Client: The target is a Gfo/Idh/MocA-like oxidoreductase N-terminal domain-containing protein from a Sphingobacteriales bacterium.

Target sequence: MSKVTSAGVIECGINNETTISDRIGNTQGLALKKVLVKNRASIAAAQQLYPMAELVDNTAAIIQDDTIELVLVADPQKEDKDLISQVMQSGKHVRII

Starting nanobody, numbered sequentially: EVQLQASGGGLVQAGGSLRLSCAASGRTSSIFSMAWFRQAPGKEREFVTAIIVSIGVTSYTDSVKGRFTISRDNAKNTVYLEMNSLKPEDTAVYYCATSGRSIDLLGIPASDFDYWGQGTQVTVSS

In silico complex, binder last:
Amino acid sequence: MSKVTSAGVIECGINNETTISDRIGNTQGLALKKVLVKNRASIAAAQQLYPMAELVDNTAAIIQDDTIELVLVADPQKEDKDLISQVMQSGKHVRII
Amino acid sequence: EVQLQASGGGLVQAGGSLRLSCAASGRTSSIFSMAWFRQAPGKEREFVTAIIVSIGVTSYTDSVKGRFTISRDNAKNTVYLEMNSLKPEDTAVYYCATSGRSIDLLGIPASDFDYWGQGTQVTVSS
């Protein structure tokens, strides 16, 4: 019997070196429910990577969703430390990818 | 390949302090995170602390919060573990490890780490 972990994604950046295999390998076995895209210019690219996830526009939509057990934070920069701390404080599991 | 050299262990009285270091060499540009684990006799290796090298985010197991601090030097290839207010329960072989890919920041498993150093013994006497 297997259980699929429900996850939210906070996509902090997509660049020309980001590959689908880098993201897909880190999401194997997860039900990706919600995605927040920090850079709105990257929404189309993010939807290609996370086609089943609901696009959200704020961190509260992920943090306050009790069905989300794990938050993936993709390609964060130093400016994202406070965001990561906020998610850690929520008690959810946090994975940096 | 990454090679790791941990050092700085020793014998210290309870309440004392030690500073461990872990130097990385080889393909160090592939390092995503560096961590310390520890293993007491007869126990499984347990997570102590980790740092994401590019952004400086840290995570600590509950039993060491407020007493231990992970840091890295500006060269990015060496991490330190400052251990203060040491207790006999901290006695263990301490291992440093690196990962080239994602890690969980809460409940970090050893399986997320690809390269491991030799251990350094920390013994805390009462």
């Amino acid at each position: 019997m297997s259980k699929v972990t429900s996850a939210g994604v906070i996509e902090c950046g997509i660049n020309n070196e980001t590959t689908i295999s880098d993201r897909i390998g880190n999401t194997q076995g997860l039900a990706l429910k919600k995605v927040l895209v920090k850079n709105r210019a990257s929404i189309a690219a993010a939807q290609q990577l996370y086609p089943m996830a609901e696009l959200v526009d704020n961190t509260a939509a992920i943090i306050q969703d009790d069905t989300i057990e794990l938050v993936l934070v993709a390609d964060p920069q130093k400016e994202d430390k406070d965001l990561i701390s906020q998610v850690m404080q929520s008690g959810k599991h946090v994975r940096i990818i | 390949e990454v090679q790791l050299q941990a050092s700085g262990g020793g014998l210290v009285q309870a309440g004392g302090s030690l500073r461990l270091s872990c130097a990385a060499s080889g393909r160090t540009s592939s390092i995503f995170s560096m961590a310390w684990f520890r293993q007491a006799p007869g126990k499984e290796r347990e997570f102590v602390t980790a740092i994401i090298v590019s952004i400086g985010v840290t995570s600590y197991t509950d039993s060491v919060k407020g007493r231990f601090t992970i840091s890295r030097d500006n060269a990015k290839n060496t991490v330190y573990l400052e251990m203060n207010s040491l207790k006999p329960e901290d006695t263990a072989v301490y291992y440093c490890a690196t990962s080239g890919r994602s890690i969980d920041l809460l409940g970090i498993p050893a399986s997320d780490f690809d390269y491991w150093g030799q251990g350094t013994q920390v013994t805390v006497s009462s």

Consultant: All structures and binding outcomes here are computed, not measured.

Client: What do p.Ser54Pro, p.Val57Pro and p.Leu106Gly do to the binder?

Consultant: Together they are predicted to weaken binding. In the starting design, our template, CDR2's Ser54 grazes target Lys78 and Val57 rests against target Lys81 and Ile84, while CDR3's Leu106 skims target Gly91 through Val94. The candidate has no reliable placement. Two prolines may distort CDR2, but no substitution can be singled out.

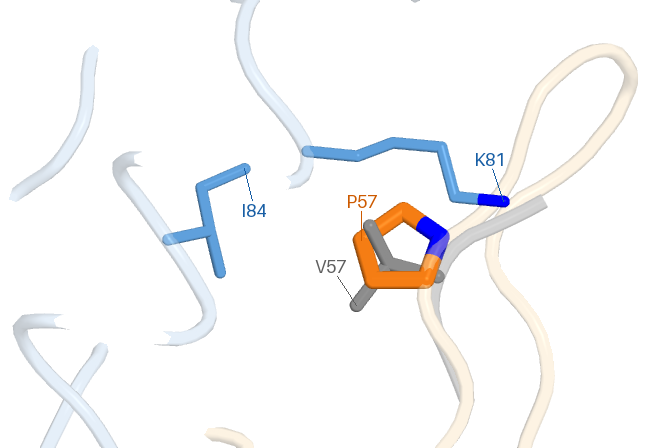
Binder p.Val57Pro is overlaid on the template's pose near target Lys81 and Ile84, with the old side chain gray, the new one orange and target residues blue. These views use one predicted model apiece and draw its polar contacts as dashes; the text follows the consensus of the predictions, so the two can differ.

Client: What about p.Ile55Tyr alone?

Consultant: It is expected to hurt. Ile55, in CDR2, nestles against target Pro76, Gln77 and Lys78, where a loop enters a helix. With tyrosine the binding position becomes uncertain, perhaps because a broad ring fits this spot poorly.

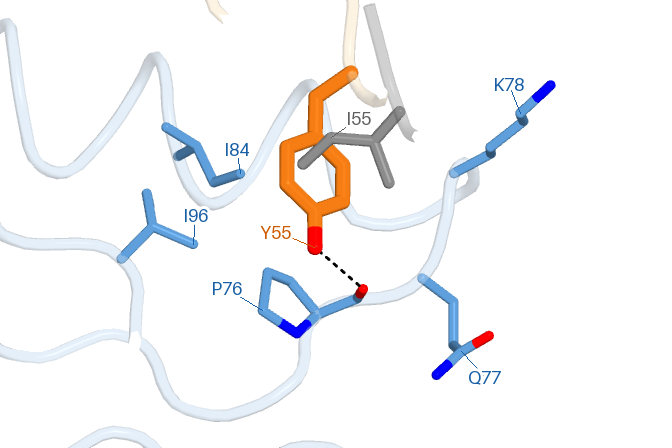
Binder p.Ile55Tyr is shown with target Pro76, Gln77 and Lys78.

Client: And p.Ile55Met?

Consultant: Predicted affinity decreases, and no dependable arrangement replaces the contacts with target Pro76 through Lys78. Methionine is hydrophobic but flexible and unbranched, which suggests that isoleucine's shape matters too.

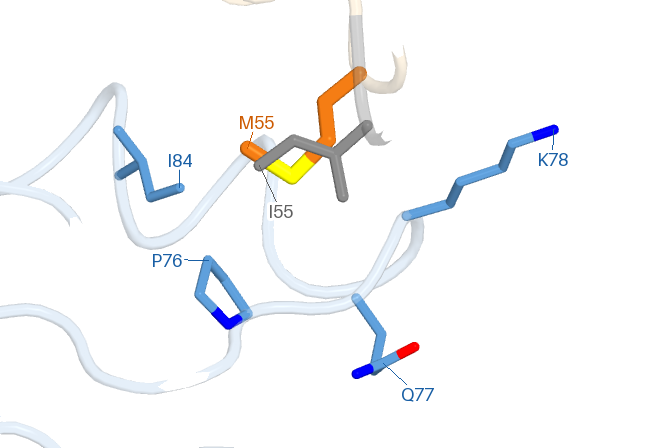
Binder p.Ile55Met appears beside target Pro76, Gln77 and Lys78.

Client: How do p.Arg101Tyr, p.Leu105Asn and p.Leu106Met fare in CDR3?

Consultant: They are predicted to impair binding, and leave the docking unresolved. In the template, Arg101 has no lasting target contact and Leu106 only light ones. Leu105, however, lies against target Met88, Val94 and Ile96 and forms a backbone hydrogen bond with Val94. Polar asparagine on that hydrophobic patch is a plausible cause, though it is not isolated.

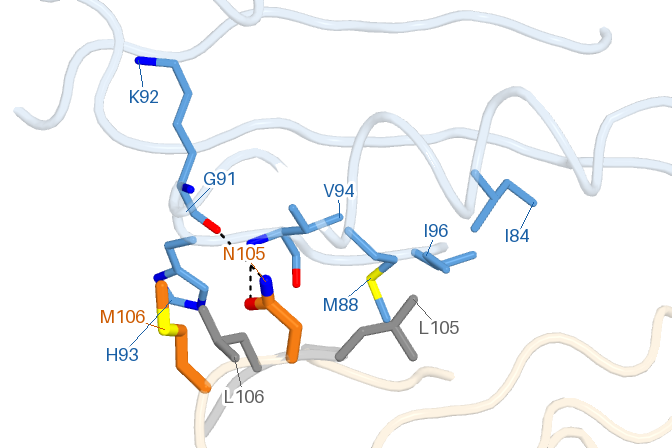
Binder p.Leu105Asn and p.Leu106Met are drawn with target Met88, His93, Val94 and Ile96.

Client: What happens with p.Ile55His and p.Ile103Asp?

Consultant: The pair is expected to hurt. Histidine replaces the side chain against target Pro76 through Lys78, and aspartate adds a charge where CDR3's Ile103 makes a backbone hydrogen bond with target Ile96. Either could be responsible, and the modelled complex is too uncertain to show new contacts.

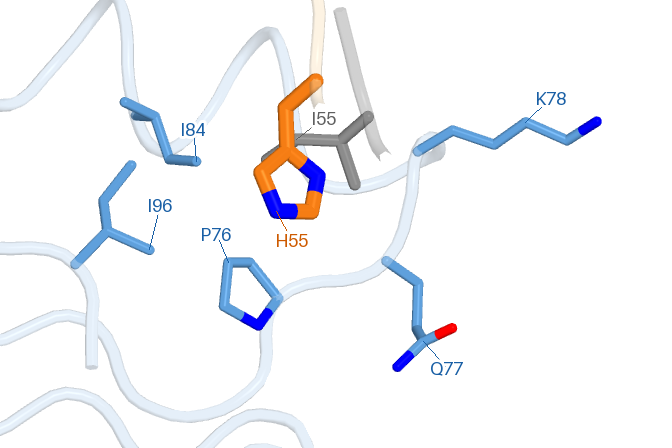
Binder p.Ile55His is shown near target Pro76, Gln77 and Lys78.

Client: Suppose we combine p.Phe32Tyr, p.Val57Arg and p.Ile103Leu?

Consultant: Predicted affinity falls, with no trustworthy pose. The template's Phe32, in CDR1, and Ile103 both meet target Ile96, while Val57 meets target Lys81 and Ile84. Arginine might be repelled by that lysine, but the other substitutions could contribute.

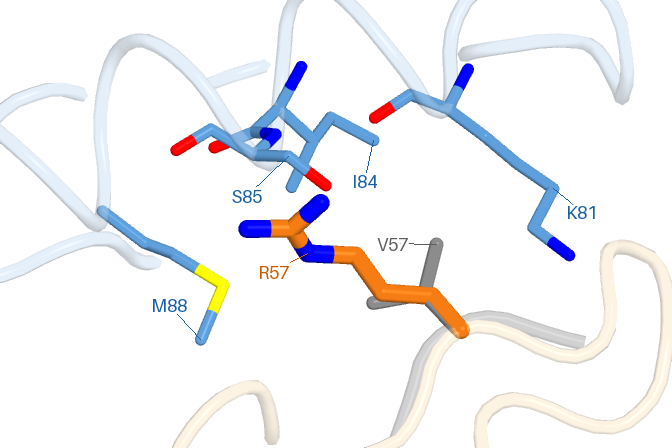
Binder p.Val57Arg is laid onto the template's pose beside target Lys81 and Ile84.

Client: What does p.Leu105Met do?

Consultant: Predicted binding is about the same, so the template stays. Methionine keeps leucine's contacts with target Met88, Val94 and Ile96, and the backbone bond to Val94. This patch apparently accepts another hydrophobic side chain of similar size.

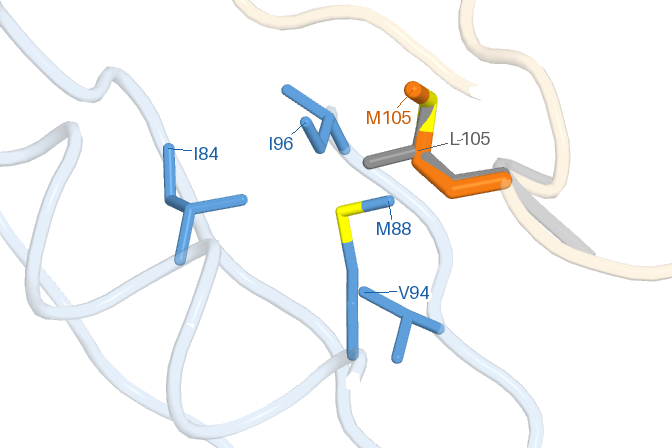
Binder p.Leu105Met is drawn with target Met88, Val94 and Ile96.

Client: How about p.Ser54Arg, p.Val57Phe and p.Gly107Asp?

Consultant: These are predicted to strengthen binding, and the candidate becomes the template. Where serine only grazed target Lys78, Arg54 forms a salt bridge with target Asp75 and a hydrogen bond to the backbone of Pro76. Phe57 keeps valine's contacts with target Lys81 and Ile84 and reaches Met88, farther along the helix. CDR3's Asp107 brushes target His93, where glycine had no steady contact. Charge pairing and wider hydrophobic coverage may both help, but their shares are unknown.

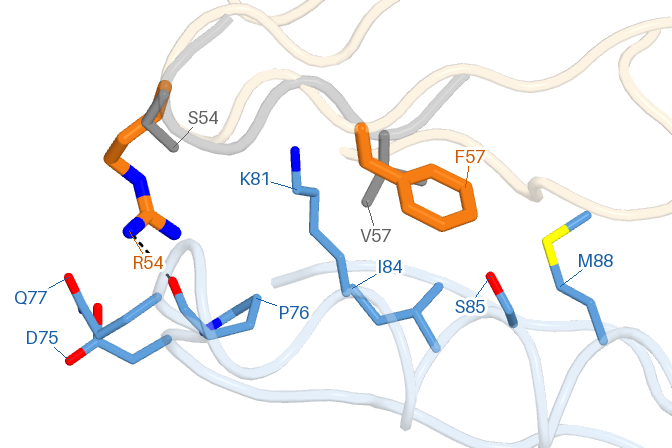
Binder p.Val57Phe and p.Ser54Arg appear with target Asp75, Pro76, Lys81, Ile84 and Met88.

Client: What do p.Phe57Leu and p.Leu105Ser do on that template?

Consultant: They are expected to hurt badly, and no convincing complex emerges. Both original residues touch target Met88, with Phe57 also covering Lys81 and Ile84, and Leu105 covering Val94 and Ile96. Shrinking both and making one polar probably strips much of the hydrophobic contact.

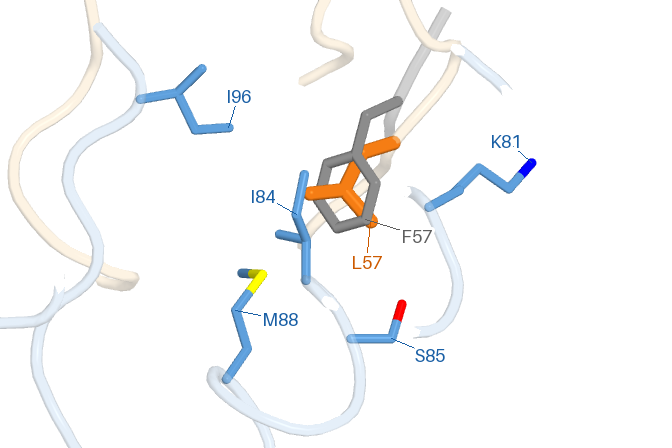
Binder p.Phe57Leu is shown with target Lys81, Ile84 and Met88.

Client: And p.Ile55Lys?

Consultant: Predicted affinity decreases sharply, and the binder's placement becomes unreliable. Lysine gives up isoleucine's compact hydrophobic shape against target Pro76 through Lys78, and its charge may also be unwelcome near Lys78.

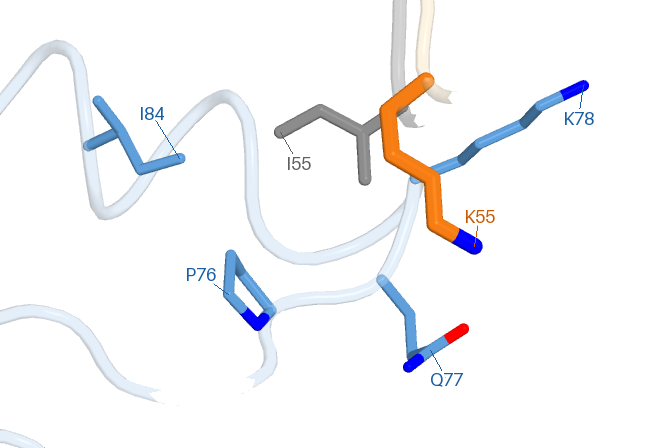
Binder p.Ile55Lys is overlaid on the template's pose near target Pro76, Gln77 and Lys78.

Client: What is the effect of p.Gly56Trp with p.Leu105Lys?

Consultant: They are predicted to impair binding severely, leaving no clear pose. CDR2's Gly56 sits just within reach of target Lys81, where tryptophan might crowd the loop. Lysine brings a charge to Leu105's hydrophobic site on target Met88, Val94 and Ile96. Either could do the damage.

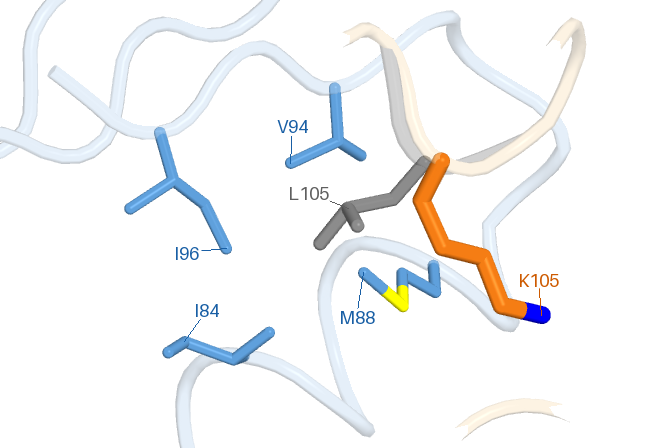
Binder p.Leu105Lys is drawn with target Met88, Val94 and Ile96.

Client: What about p.Asp104Ala?

Consultant: Predicted affinity is essentially unchanged, and the template stays. CDR3's Asp104 had a salt bridge with target Arg95 at the start, but in this template it only skims target Val94. Alanine lightly touches both. Elsewhere, binder Ile52 gains contact with target Ile96, and binder Ser102 gains hydrogen bonds to Arg95. The acid seems dispensable in this setting.

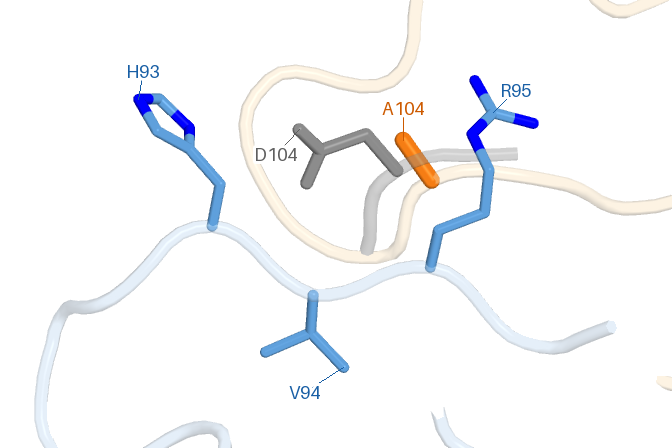
Binder p.Asp104Ala appears beside target His93, Val94 and Arg95.

Client: How do p.Arg54Phe, p.Ile55Pro and p.Asp107Trp fare?

Consultant: They are predicted to weaken binding greatly, with no credible docking. Phenylalanine cannot make Arg54's polar bonds to target Asp75 and Pro76, proline may bend CDR2 beside target Pro76 through Lys78, and tryptophan adds bulk near target His93. Their effects cannot be separated.

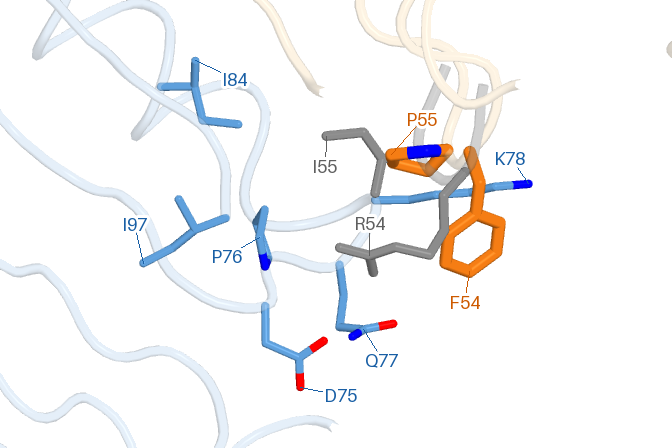
Binder p.Arg54Phe and p.Ile55Pro are laid onto the template's pose near target Asp75 through Lys78.

Client: And p.Leu106Lys with p.Ile108Val?

Consultant: The pair is expected to help, and both substitutions enter the template. Leu106 had come to lie against target Gly91 and His93. Lysine keeps the His93 contact and hydrogen-bonds to the backbone of Gly91, as its long chain and amine tip allow. CDR3 position 108 has no persistent target contact before or after. The new bond is an attractive explanation, though valine could act indirectly.

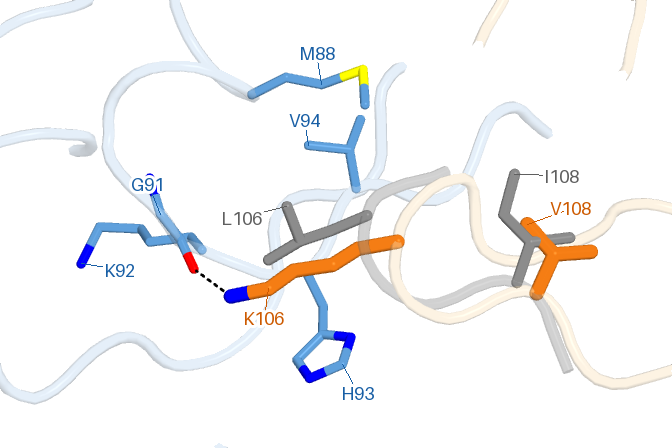
Binder p.Leu106Lys and p.Ile108Val are shown with target Gly91, Lys92 and His93.

Client: What does p.Asp104Val do now?

Consultant: It is predicted to impair binding. In this template Asp104 rests against target His93 and hydrogen-bonds to it, whereas valine merely grazes target Val94 and Arg95. Binder Lys106 also loses its hold on His93, despite hydrogen bonds gained from binder Arg54 to target Gln77 and binder Ile103 to target Ile96. Since alanine was tolerated on the earlier template, the cost may reflect valine's branching or a newer reliance on His93.

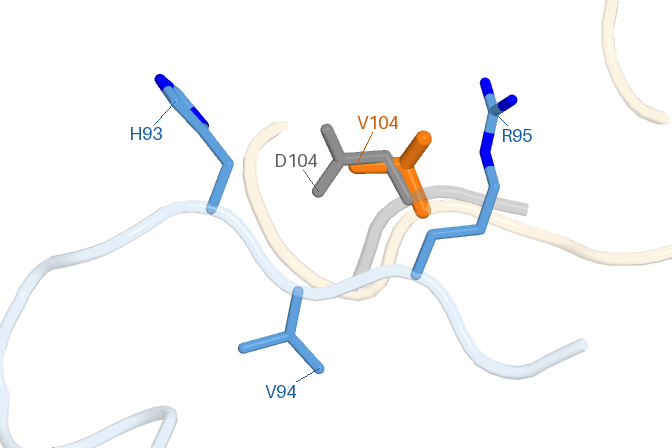
Binder p.Asp104Val is drawn with target His93, Val94 and Arg95.

Client: What about p.Leu105Ile?

Consultant: Predicted affinity decreases, although isoleucine keeps the contacts with target Met88, Val94 and Ile96 and the backbone bond. Binder Phe57 loses target Ser85, and binder Asp104 trades its His93 hydrogen bond for a salt bridge with target Arg95. The bonds from binder Arg54 to Gln77 and Ile103 to Ile96 appear here too. These mixed shifts give no clear explanation, but branching next to the backbone, which leucine and methionine lack, may fit less well.

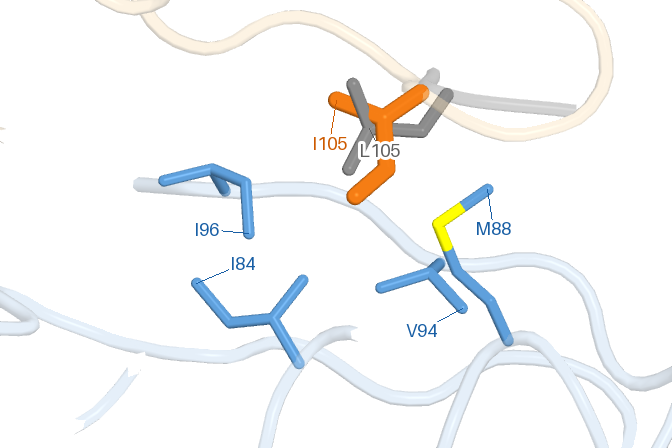
Binder p.Leu105Ile appears with target Met88, Val94 and Ile96.

Client: And p.Phe32Asn?

Consultant: It is predicted to strengthen binding greatly, and becomes part of the template. Phe32 leaned on target Ile96, while asparagine makes no steady target contact. Binder Ile52 now meets Ile96, and binder Ser102 hydrogen-bonds to target Arg95 while losing Ile97. Binder Phe57 loses target Ser85. Removing the ring may let the loops settle better, but the same new contacts appeared with p.Asp104Ala without benefit, so they do not fully explain the gain.

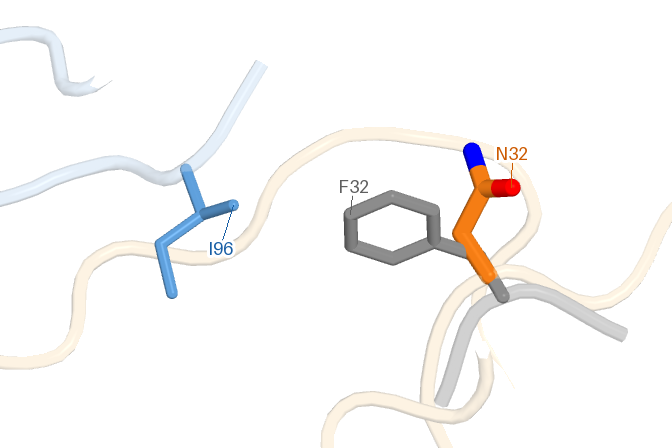
Binder p.Phe32Asn is shown near target Ile96.

Client: How does p.Ile55Phe fare?

Consultant: It is expected to hurt. The ring touches target Asp75, Pro76 and Ile96, giving up isoleucine's contacts with Gln77 and Lys78. Binder Phe57 gains Ile96, but binder Arg54 loses its hydrogen bond to the Pro76 backbone. The different shape seems to shift CDR2 out of its preferred seat.

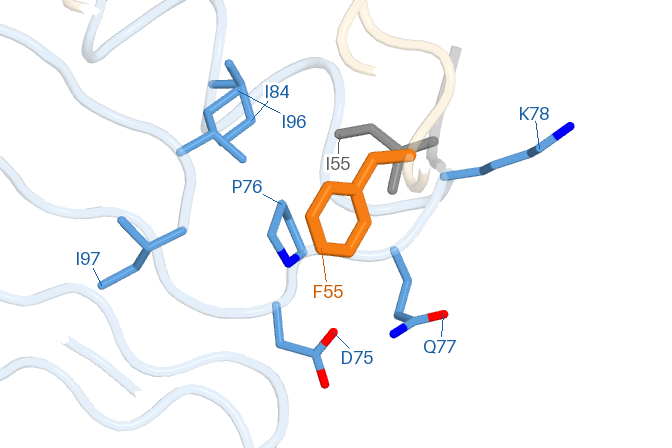
Binder p.Ile55Phe is drawn with target Asp75, Pro76, Gln77, Lys78 and Ile96.

Client: What about p.Phe57Tyr, p.Leu105Asn and p.Asp112Arg?

Consultant: Predicted affinity drops steeply, and the pose is unresolved. Tyrosine adds a hydroxyl to the ring against target Lys81, Ile84 and Met88, and asparagine makes Leu105's hydrophobic position polar. CDR3's Asp112 forms a salt bridge with target Arg95, which arginine would be likely to repel. All may contribute.

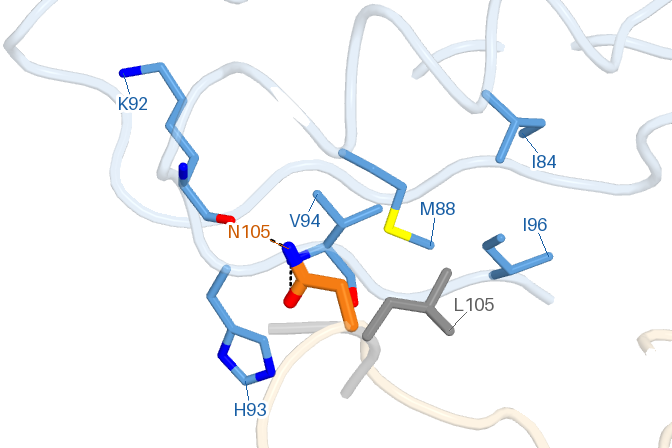
Binder p.Leu105Asn is shown with target Met88, Val94 and Ile96.

Client: Which design is best overall?

Consultant: The template carrying p.Phe32Asn, p.Ser54Arg, p.Val57Phe, p.Leu106Lys, p.Gly107Asp and p.Ile108Val. Its predicted binding is far better than the starting design's, and its interface is modelled with confidence.

Final sequence: EVQLQASGGGLVQAGGSLRLSCAASGRTSSINSMAWFRQAPGKEREFVTAIIVRIGFTSYTDSVKGRFTISRDNAKNTVYLEMNSLKPEDTAVYYCATSGRSIDLKDVPASDFDYWGQGTQVTVSS

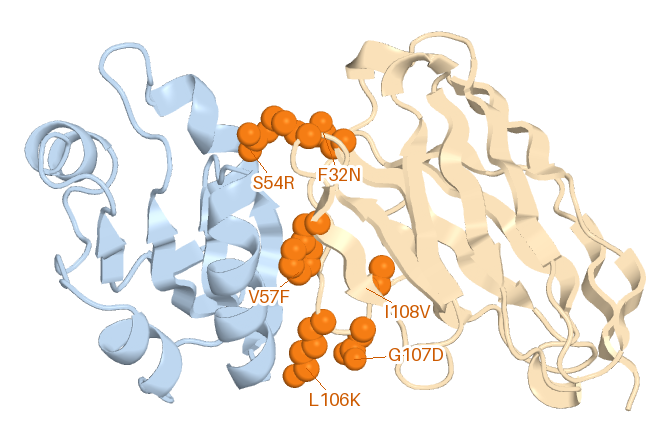
The final complex shows the target in pale blue and the binder in pale orange, with side chains that differ from the start as orange spheres.

Client: What does this target want from a binder?

Consultant: The predictions favor hydrophobic coverage of target Ile84, Met88, Val94 and Ile96, supplied by binder Phe57, Leu105 and Ile52. Position 105 takes leucine or methionine, with a backbone bond to target Val94. At binder position 55, against target Pro76 through Lys78, isoleucine beats every alternative tried.

Around that core they favor polar partners: binder Arg54 to the backbone of target Pro76, Lys106 to the backbone of Gly91, Asp104 to His93, and Ser102 and Asp112 to Arg95. At binder position 32, small polar asparagine is strongly preferred to phenylalanine, even though it gives up a contact.

They disfavor aromatic residues, methionine or lysine at binder position 55, valine at 104 and isoleucine at 105. Polar or charged residues at 105, prolines in CDR2 and a charge reversal at 112 also look best avoided, though that evidence comes only from combined substitutions.